# Substitutions in a minibinder against collagen alpha-1(XII) chain-like

The target is collagen alpha-1(XII) chain-like from Clupeocephala, possibly a single domain of it.

Target sequence: CKTVVQADIVFLVDESWSVGQTSFSRVKDFISTIISSFQGMAFGTEGVRFGVTVFGDVPRMRIALTDYSSQEEVLRAVRDLPYVGGSRRMGDALQFLVDTVFSPVISRDHTPKIVVMITNGRSDDLVDAAAKAVADNGISLFAV

Starting minibinder: SSDDEMFIFAFIQIARAIVPNYTKKSPEELKPFVEKFFRAFEENGGDPDRIRRAAEELEALIERKAAEAQ

The two are predicted to dock like this:
Amino acid sequence: CKTVVQADIVFLVDESWSVGQTSFSRVKDFISTIISSFQGMAFGTEGVRFGVTVFGDVPRMRIALTDYSSQEEVLRAVRDLPYVGGSRRMGDALQFLVDTVFSPVISRDHTPKIVVMITNGRSDDLVDAAAKAVADNGISLFAV
Amino acid sequence: SSDDEMFIFAFIQIARAIVPNYTKKSPEELKPFVEKFFRAFEENGGDPDRIRRAAEELEALIERKAAEAQ
């Protein structure tokens, strides 16, 4: 019997050139370990959903919350994430969470919105307005 | 402050965001969730003392939320 817990969990991943391939691979391992810990939980529409958004020059939603309904599919998608590089435009990434990742079409009512941000440096753009927008939209954001 | 500390921190923050939403369900449904988190940490070589502290913090949160739901 699978445990049913609704949560939307997004990894917001710095893919700037300062990260480098070795560190980016370690980030993928970290994400995979987190997702693997949800073994035995329901995934998909009525359960946990995982997403991955990367940011550098332009934020990109590599795995949308709605893309997969099984743990195995999400883990495979994480393994296949490319490292592209770029600057570190964190403000754009934070606003993208509000506008696109947790858009009304994707969001579920009464479901925790959790973002684990993985970054190793300072933003190349202003973050204040976007950070406020994240907070105002009930997104629980944690940096690692 | 190794990868283990980052894993434990992330699990606690995720669990803390989830537990308030889930407190109106039985504690028996939450317990396997907590056990799976901390078992994964131990199996990946996590620091036993940090795992114990994290487990105590999360269990206290669950008990508080369950009492508020009564």

Every structure and binding outcome here is a computed prediction, with no affinity experiment behind it.

## K25Q

The starting design serves as the template, the best design so far, against which a candidate is compared. Its Lys25 lies in a loop and has no stable contact with the target. Replacing it with glutamine leaves predicted binding essentially unchanged.

Gln25 hydrogen-bonds to the backbone of target Val4 and rests against Val5, while binder Tyr22 and Lys24 pick up hydrogen bonds to target Gln6. Exposed polar contacts may add little because water already satisfies the same groups. The template keeps Lys25.

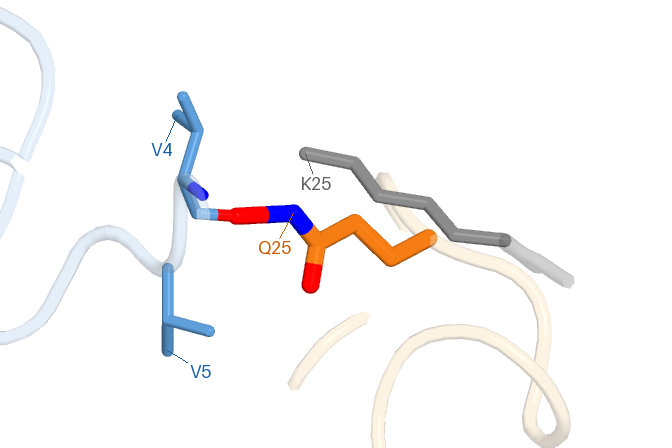
K25Q beside target Val4 and Val5, with the old side chain in gray, the new one in orange and target residues in blue. Throughout, dashed lines are the polar contacts of just the one model drawn; the discussion ignores those that don't recur across predictions.

## A40E

Binder Ala40, in the second helix, sits against Ser37 on a target helix. The candidate with glutamate here shows a predicted loss.

Glu40 gives up the Ser37 contact and only grazes target Gln39. A long, charged side chain probably cannot settle where a methyl group fits closely, so Ala40 stays.

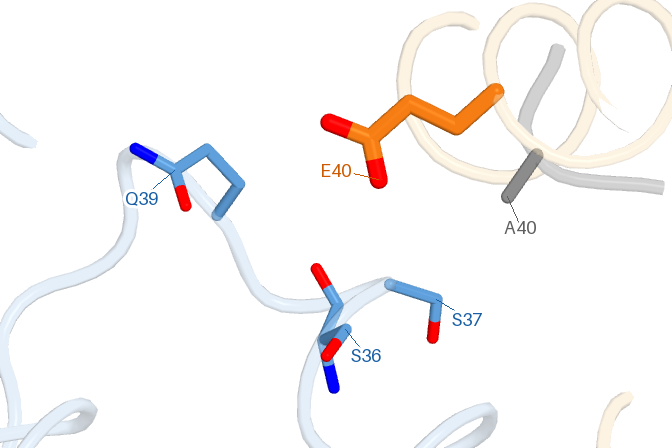
A40E with target Ser36, Ser37 and Gln39.

## Q13R

Gln13, in the binder's first helix, lies against Phe142 on a target strand. Substituting arginine brings a large predicted loss.

The candidate cannot be placed reliably on the target, leaving no new contacts to interpret. Arginine can pair favorably with aromatic rings, but its length or charge may be unwelcome at this site. The template is unchanged.

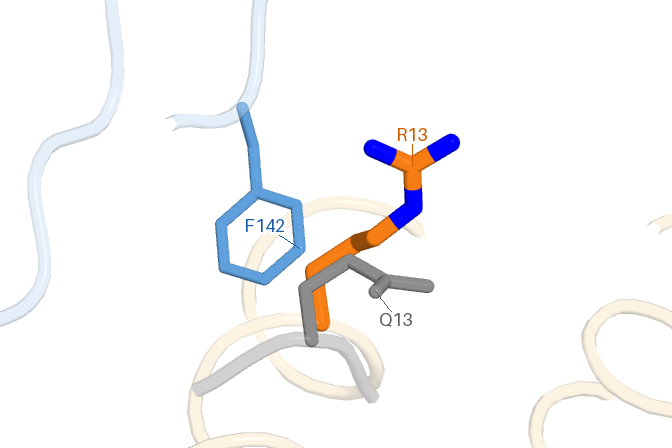
Q13R next to target Phe142.

## F9R, P32R and N44S

Three binder positions change together. Phe9 in the first helix contacts target Val144, Pro32 in the second has no regular partner, and Asn44 in a loop brushes target Thr33. The predicted loss is large.

No trustworthy binding arrangement emerges. Trading an aromatic ring for a charge beside a hydrophobic strand residue is a plausible cause, although the substitutions cannot be judged separately. None is kept.

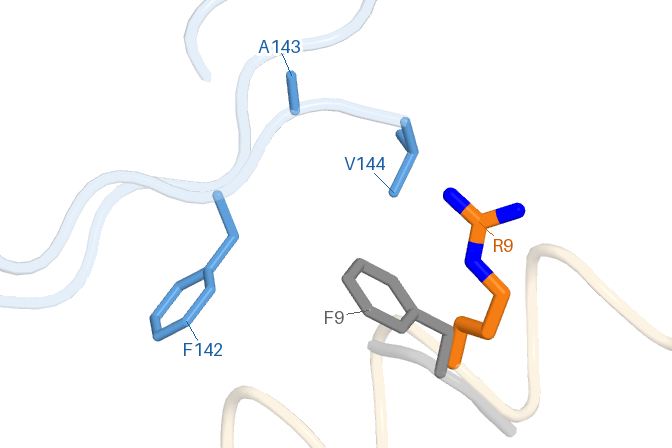
F9R near target Phe142, Ala143 and Val144.

## F7Y, F11L and I14V

These substitutions all fall in the binder's first helix. Phe7 contacts Phe30, Thr33 and Ile34 on the target helix, and Phe11 meets Ser37. Ile14 reaches Ile9, Ile114 and Val116 on the target's strands. Together, the changes cause a large predicted loss.

The model finds no dependable position for this binder. Each change looks conservative, but adding a hydroxyl and shrinking two hydrophobic side chains could disrupt a closely fitted surface. Their individual shares are unknown, and the template stands.

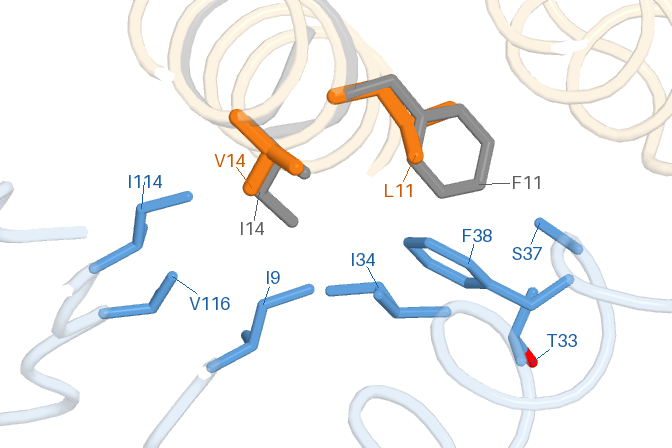
I14V and F11L among target Ile9, Ile34, Ser37, Phe38, Ile114 and Val116.

## Q13D

Binder Gln13, the neighbor of target Phe142, now becomes aspartate. A large predicted loss follows.

As with arginine, the complex is too uncertain for its contacts to be read. A long positive residue and a short negative one both fare badly, which suggests that charge is the shared problem, perhaps because it is costly to shield from water against this ring. Gln13 remains.

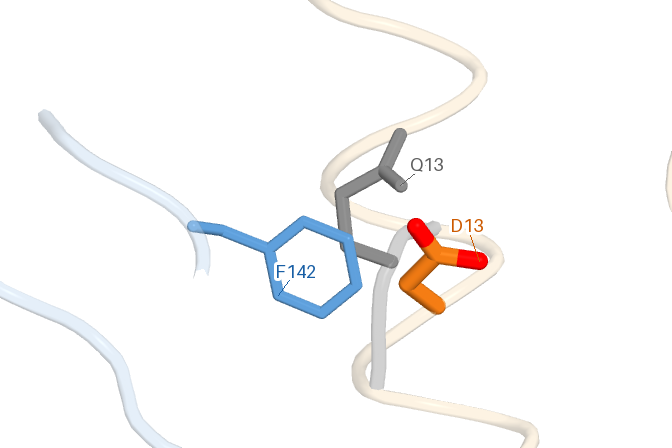
Q13D beside target Phe142, with the candidate laid onto the template's pose.

## F7L, K25Q and P32R

This candidate replaces binder Phe7, which contacts target Phe30, Thr33 and Ile34, along with Lys25 and Pro32, which have no consistent partners. The combination yields a predicted gain.

Leu7 retains the phenylalanine's partners, Gln25 lies against target Val5, and Arg32 just reaches target Thr3. Binder Lys24 gains a hydrogen bond to target Gln6, while binder Ile14 loses touch with target Ile9.

Leucine may fit the target helix more comfortably, and removing a proline may steady the binder's second helix. K25Q made no clear difference alone, but these results cannot assign the gain to any one substitution. All three enter the new template.

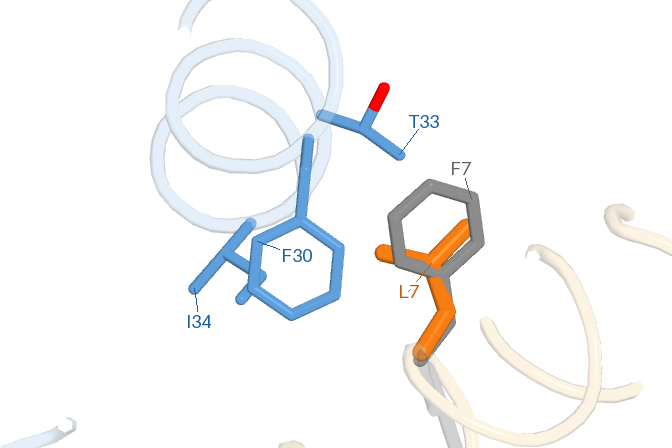
F7L against target Phe30, Thr33 and Ile34.

## K36R

In the template's second helix, Lys36 hydrogen-bonds to target Thr3 and lies along Met41. With arginine in its place, predicted binding holds level.

Arg36 has only glancing contact with target Thr3, Gln39 and Gly40. Since the hydrogen bond disappears at no clear cost, it is probably not a major anchor. Lys36 is retained.

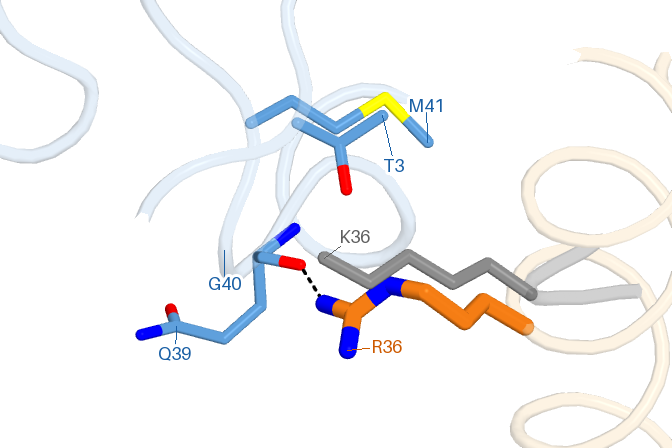
K36R with target Thr3, Gln39, Gly40 and Met41.

## F37T

Binder Phe37, also in the second helix, contacts target Ser37 and Phe38. Threonine here gives neither a predicted gain nor a loss.

The much smaller Thr37 still reaches both residues, and binder Ile14 regains target Ile9. An aromatic ring therefore seems unnecessary at this position, provided the side chain can meet the target helix. The template keeps Phe37.

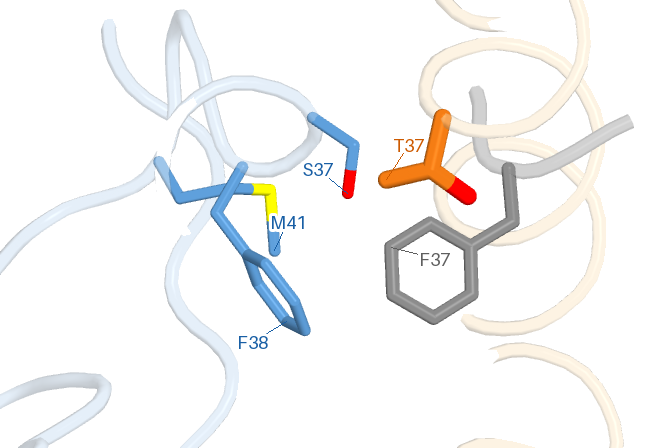
F37T near target Ser37, Phe38 and Met41.

## M6V

Met6, early in the binder's first helix, touches target Phe30 and Val144. Shortening it to valine makes no appreciable difference to predicted binding.

Val6 keeps the same partners. The site appears to accept either a flexible or a compact hydrophobic side chain, with little benefit from methionine's extra reach. Met6 stays.

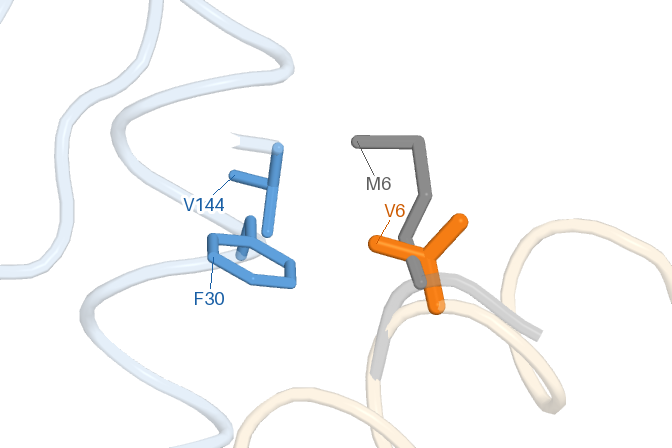
M6V with target Phe30 and Val144.

## F33S

From the second helix, binder Phe33 presses against Val5 and Met41, both in target loops. Changing it to serine results in a predicted loss.

Ser33 only skims target Thr3, Val5 and Met41. Elsewhere, binder Ile14 picks up target Ile9 and binder Tyr22 picks up Val5, but these contacts do not compensate. A small polar residue likely leaves the hydrophobic patch poorly covered, and the substitution is dropped.

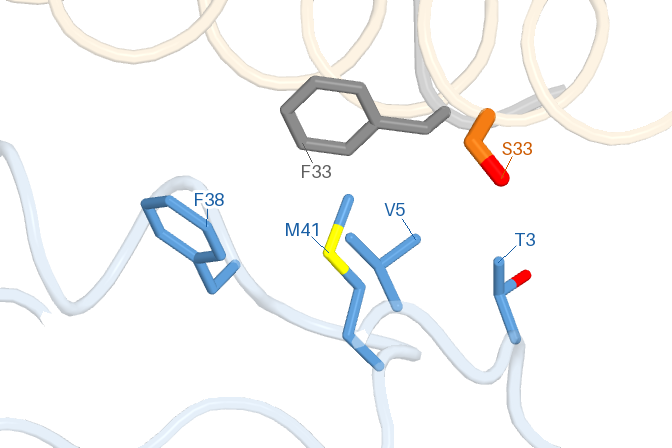
F33S among target Thr3, Val5, Phe38 and Met41.

## F33W

The same binder phenylalanine, in contact with target Val5 and Met41, becomes tryptophan. This candidate is predicted to bind about as well as the template.

Trp33 keeps Met41 and exchanges Val5 for target Phe38, while binder Ile14 again reaches target Ile9. Read alongside serine, this suggests that the position needs hydrophobic bulk but is flexible about ring shape. Phe33 remains in the template.

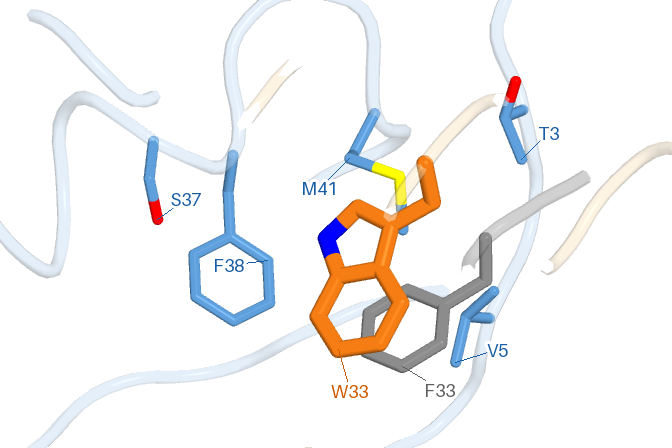
F33W with target Val5, Phe38 and Met41.

## N44R

Asn44, in the loop after the binder's second helix, makes only marginal contact with target Ser37 in the current template. Arginine at this position produces a predicted gain.

Arg44 lies against target Thr33, while binder Phe37 loses its contact with target Ser37. The longer side chain may let the loop reach the target helix while keeping its charge in water. No salt bridge is seen to account for the gain. N44R is carried forward in the new template.

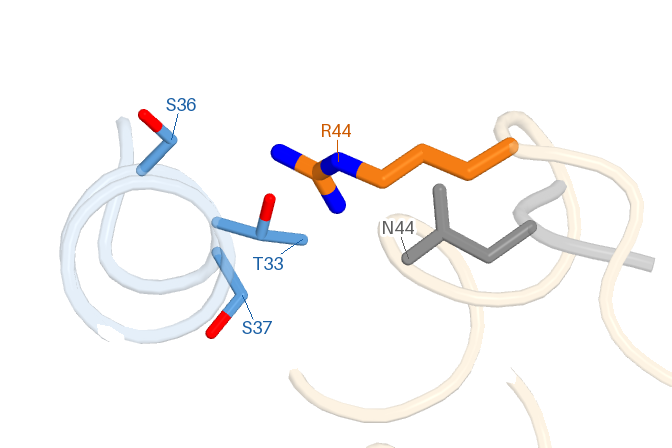
N44R near target Thr33, Ser36 and Ser37.

## I18R

Binder Ile18, toward the end of the first helix, contacts the target strand residues Ala7 and Ile114. The arginine candidate suffers a large predicted loss.

Its position on the target is unresolved. Isoleucine matches these nonpolar partners well, whereas arginine would probably have to bury a charge or push the helix away. Ile18 is kept.

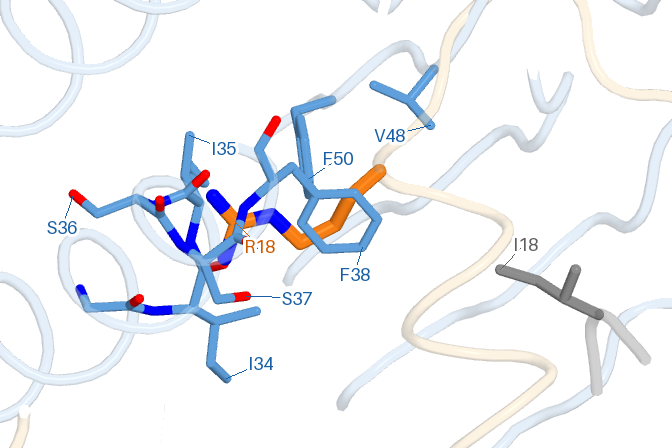
I18R, with the candidate laid onto the template's pose and target Thr33 to Phe38, Val48 and Phe50 drawn.

## A10I

Ala10, in the middle of the binder's first helix, lightly touches target Phe30, Ile34 and Phe142. Enlarging it to isoleucine leads to a predicted loss.

Ile10 reaches target Val116 and Val144, but its neighbors lose ground: binder Phe9 parts from target Phe142 and Val144, and binder Ile14 from Val116. The branched side chain seems to act as a wedge, making its own contacts at their expense. A lightly touching alanine does not necessarily mark a cavity to fill, and Ala10 stays.

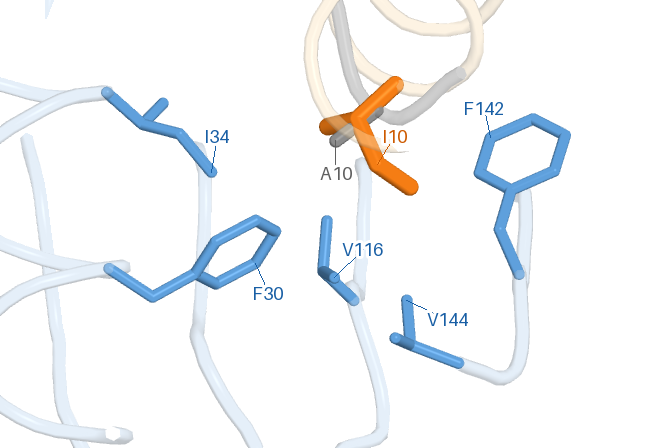
A10I surrounded by target Phe30, Ile34, Val116, Phe142 and Val144.

## L7H

The template's Leu7 rests against target Phe30, Thr33 and Ile34. Histidine here registers a predicted loss.

His7 touches the same residues, but binder Phe11 loses target Ile34 and Ser37. New contacts from binder Met6, Ile14 and Phe37, to target Phe30, Ile9 and Ser37 respectively, do not offset the change. Both phenylalanine and leucine are accommodated at position 7, so histidine's polarity is a likelier problem than its ring. Leu7 is retained.

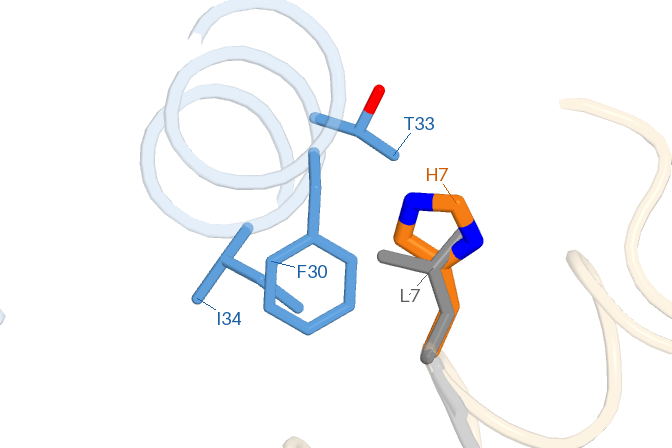
L7H against target Phe30, Thr33 and Ile34.

## Q13F, A17T and F37M

In the binder's first helix, Gln13 contacts target Phe142 and Ala17 contacts Ile114. In the second, Phe37 meets target Phe38. Replacing all three gives a large predicted loss.

Phe13 spreads across target Ile114, Ser140, Leu141 and Phe142, Thr17 keeps Ile114, and Met37 shifts to target Ser37. Binder Asn21, Gln25 and Phe33 also gain contacts. However, binder Phe9 loses target Val144, Ile14 loses Phe142, and Tyr22 loses its side-on contact with Gln6.

Added bulk along the first helix might disturb its fit on the strands. Still, the contacts do not explain so large a loss, and no substitution can be singled out. The template is unchanged.

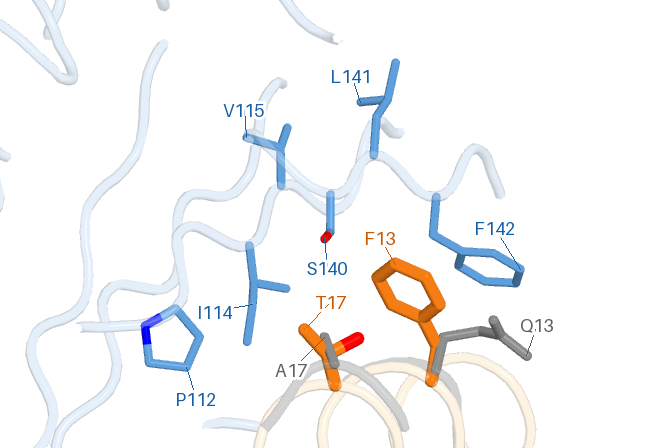
Q13F and A17T with target Pro112, Ile114, Ser140, Leu141 and Phe142.

## Y22S

Tyr22, in the loop between the binder's first two helices, lies against target Gln6 and hydrogen-bonds to its backbone. Cutting it back to serine delivers a predicted gain.

Ser22 itself only brushes target Pro112. Around it, binder Asn21 settles against Pro112, and binder Lys24 contacts target His110 and hydrogen-bonds to the backbone of Asp109. Binder Ile14 loses target Ile114, and Gln25 loses a hydrogen bond to the backbone of target Val4.

Removing the ring may free the binder's loop to fit the neighboring target loop, which would make the benefit indirect. This candidate becomes the template.

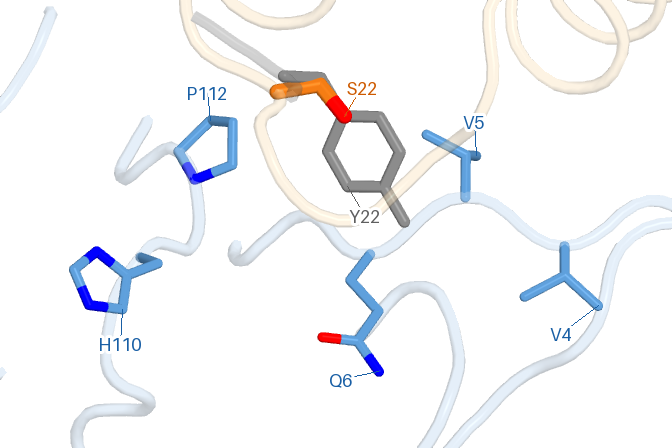
Y22S near target Val4, Val5, Gln6, His110 and Pro112.

## Q13N

Binder Gln13, still against target Phe142, is shortened to asparagine. Predicted binding stays about the same.

Asn13 preserves that contact, and binder Arg32 loses touch with target Thr3. Asparagine is close in size to aspartate, which brought a large predicted loss on an earlier template. The contrast supports a preference for a neutral side chain over any exact length. The template keeps Gln13.

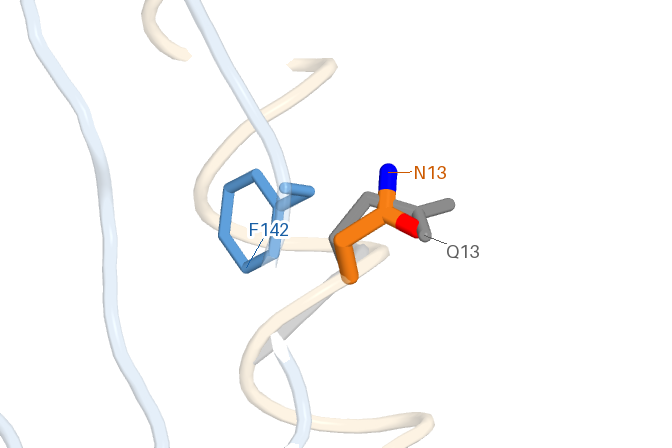
Q13N beside target Phe142.

## The resulting design

The best design carries F7L, Y22S, K25Q, P32R and N44R. It shows a large predicted gain over the starting minibinder, and its interface is modelled with confidence.

Final minibinder: SSDDEMLIFAFIQIARAIVPNSTKQSPEELKRFVEKFFRAFEERGGDPDRIRRAAEELEALIERKAAEAQ

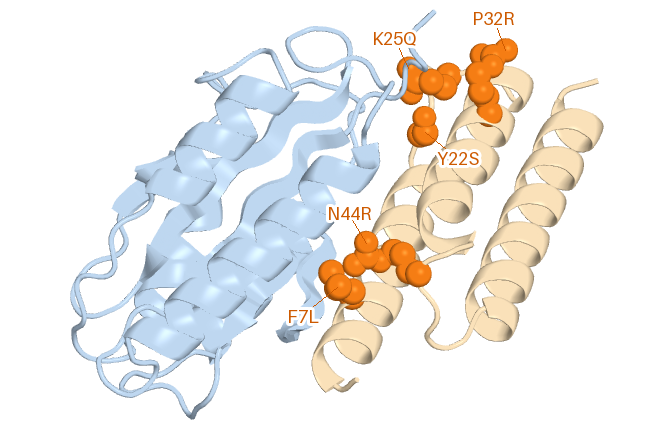
The whole final complex, with the target in pale blue, the binder in pale orange and side chains that differ from the start as orange spheres.

## What this target wants from a binder

The predictions favor a largely hydrophobic first helix that spans the target's helix and strands. Binder Leu7 covers target Phe30, Thr33 and Ile34, and Phe11 covers Ile34 and Ser37. On the strands, binder Met6 and Phe9 meet target Val144, Ile14 meets Val116 and Phe142, and Ala17 and Ile18 meet Ile114. Position 6 tolerates valine, position 10 favors staying small, and position 13 suits a neutral amide against target Phe142. Positions 9, 11, 14 and 17 change only in combinations, so their individual needs are less certain.

In the second helix, the predictions favor a large aromatic residue at 33 against target Met41 and a small one such as alanine at 40 against target Ser37. Positions 36 and 37 are more permissive. Arginine is favored over asparagine at 44, although its contact with target Thr33 does not persist in the final model.

In the connecting loop, the models prefer serine to tyrosine at 22, with binder Asn21, Lys24 and Gln25 engaging the target loops around Val5, Gln6 and Asp109 to Pro112.

The predictions argue against charged replacements at binder positions 13, 18 and 40, a polar ring at 7, branched bulk at 10 and a small polar residue at 33. They favor side chains that let their neighbors fit as well, since added contacts alone often bring no predicted gain.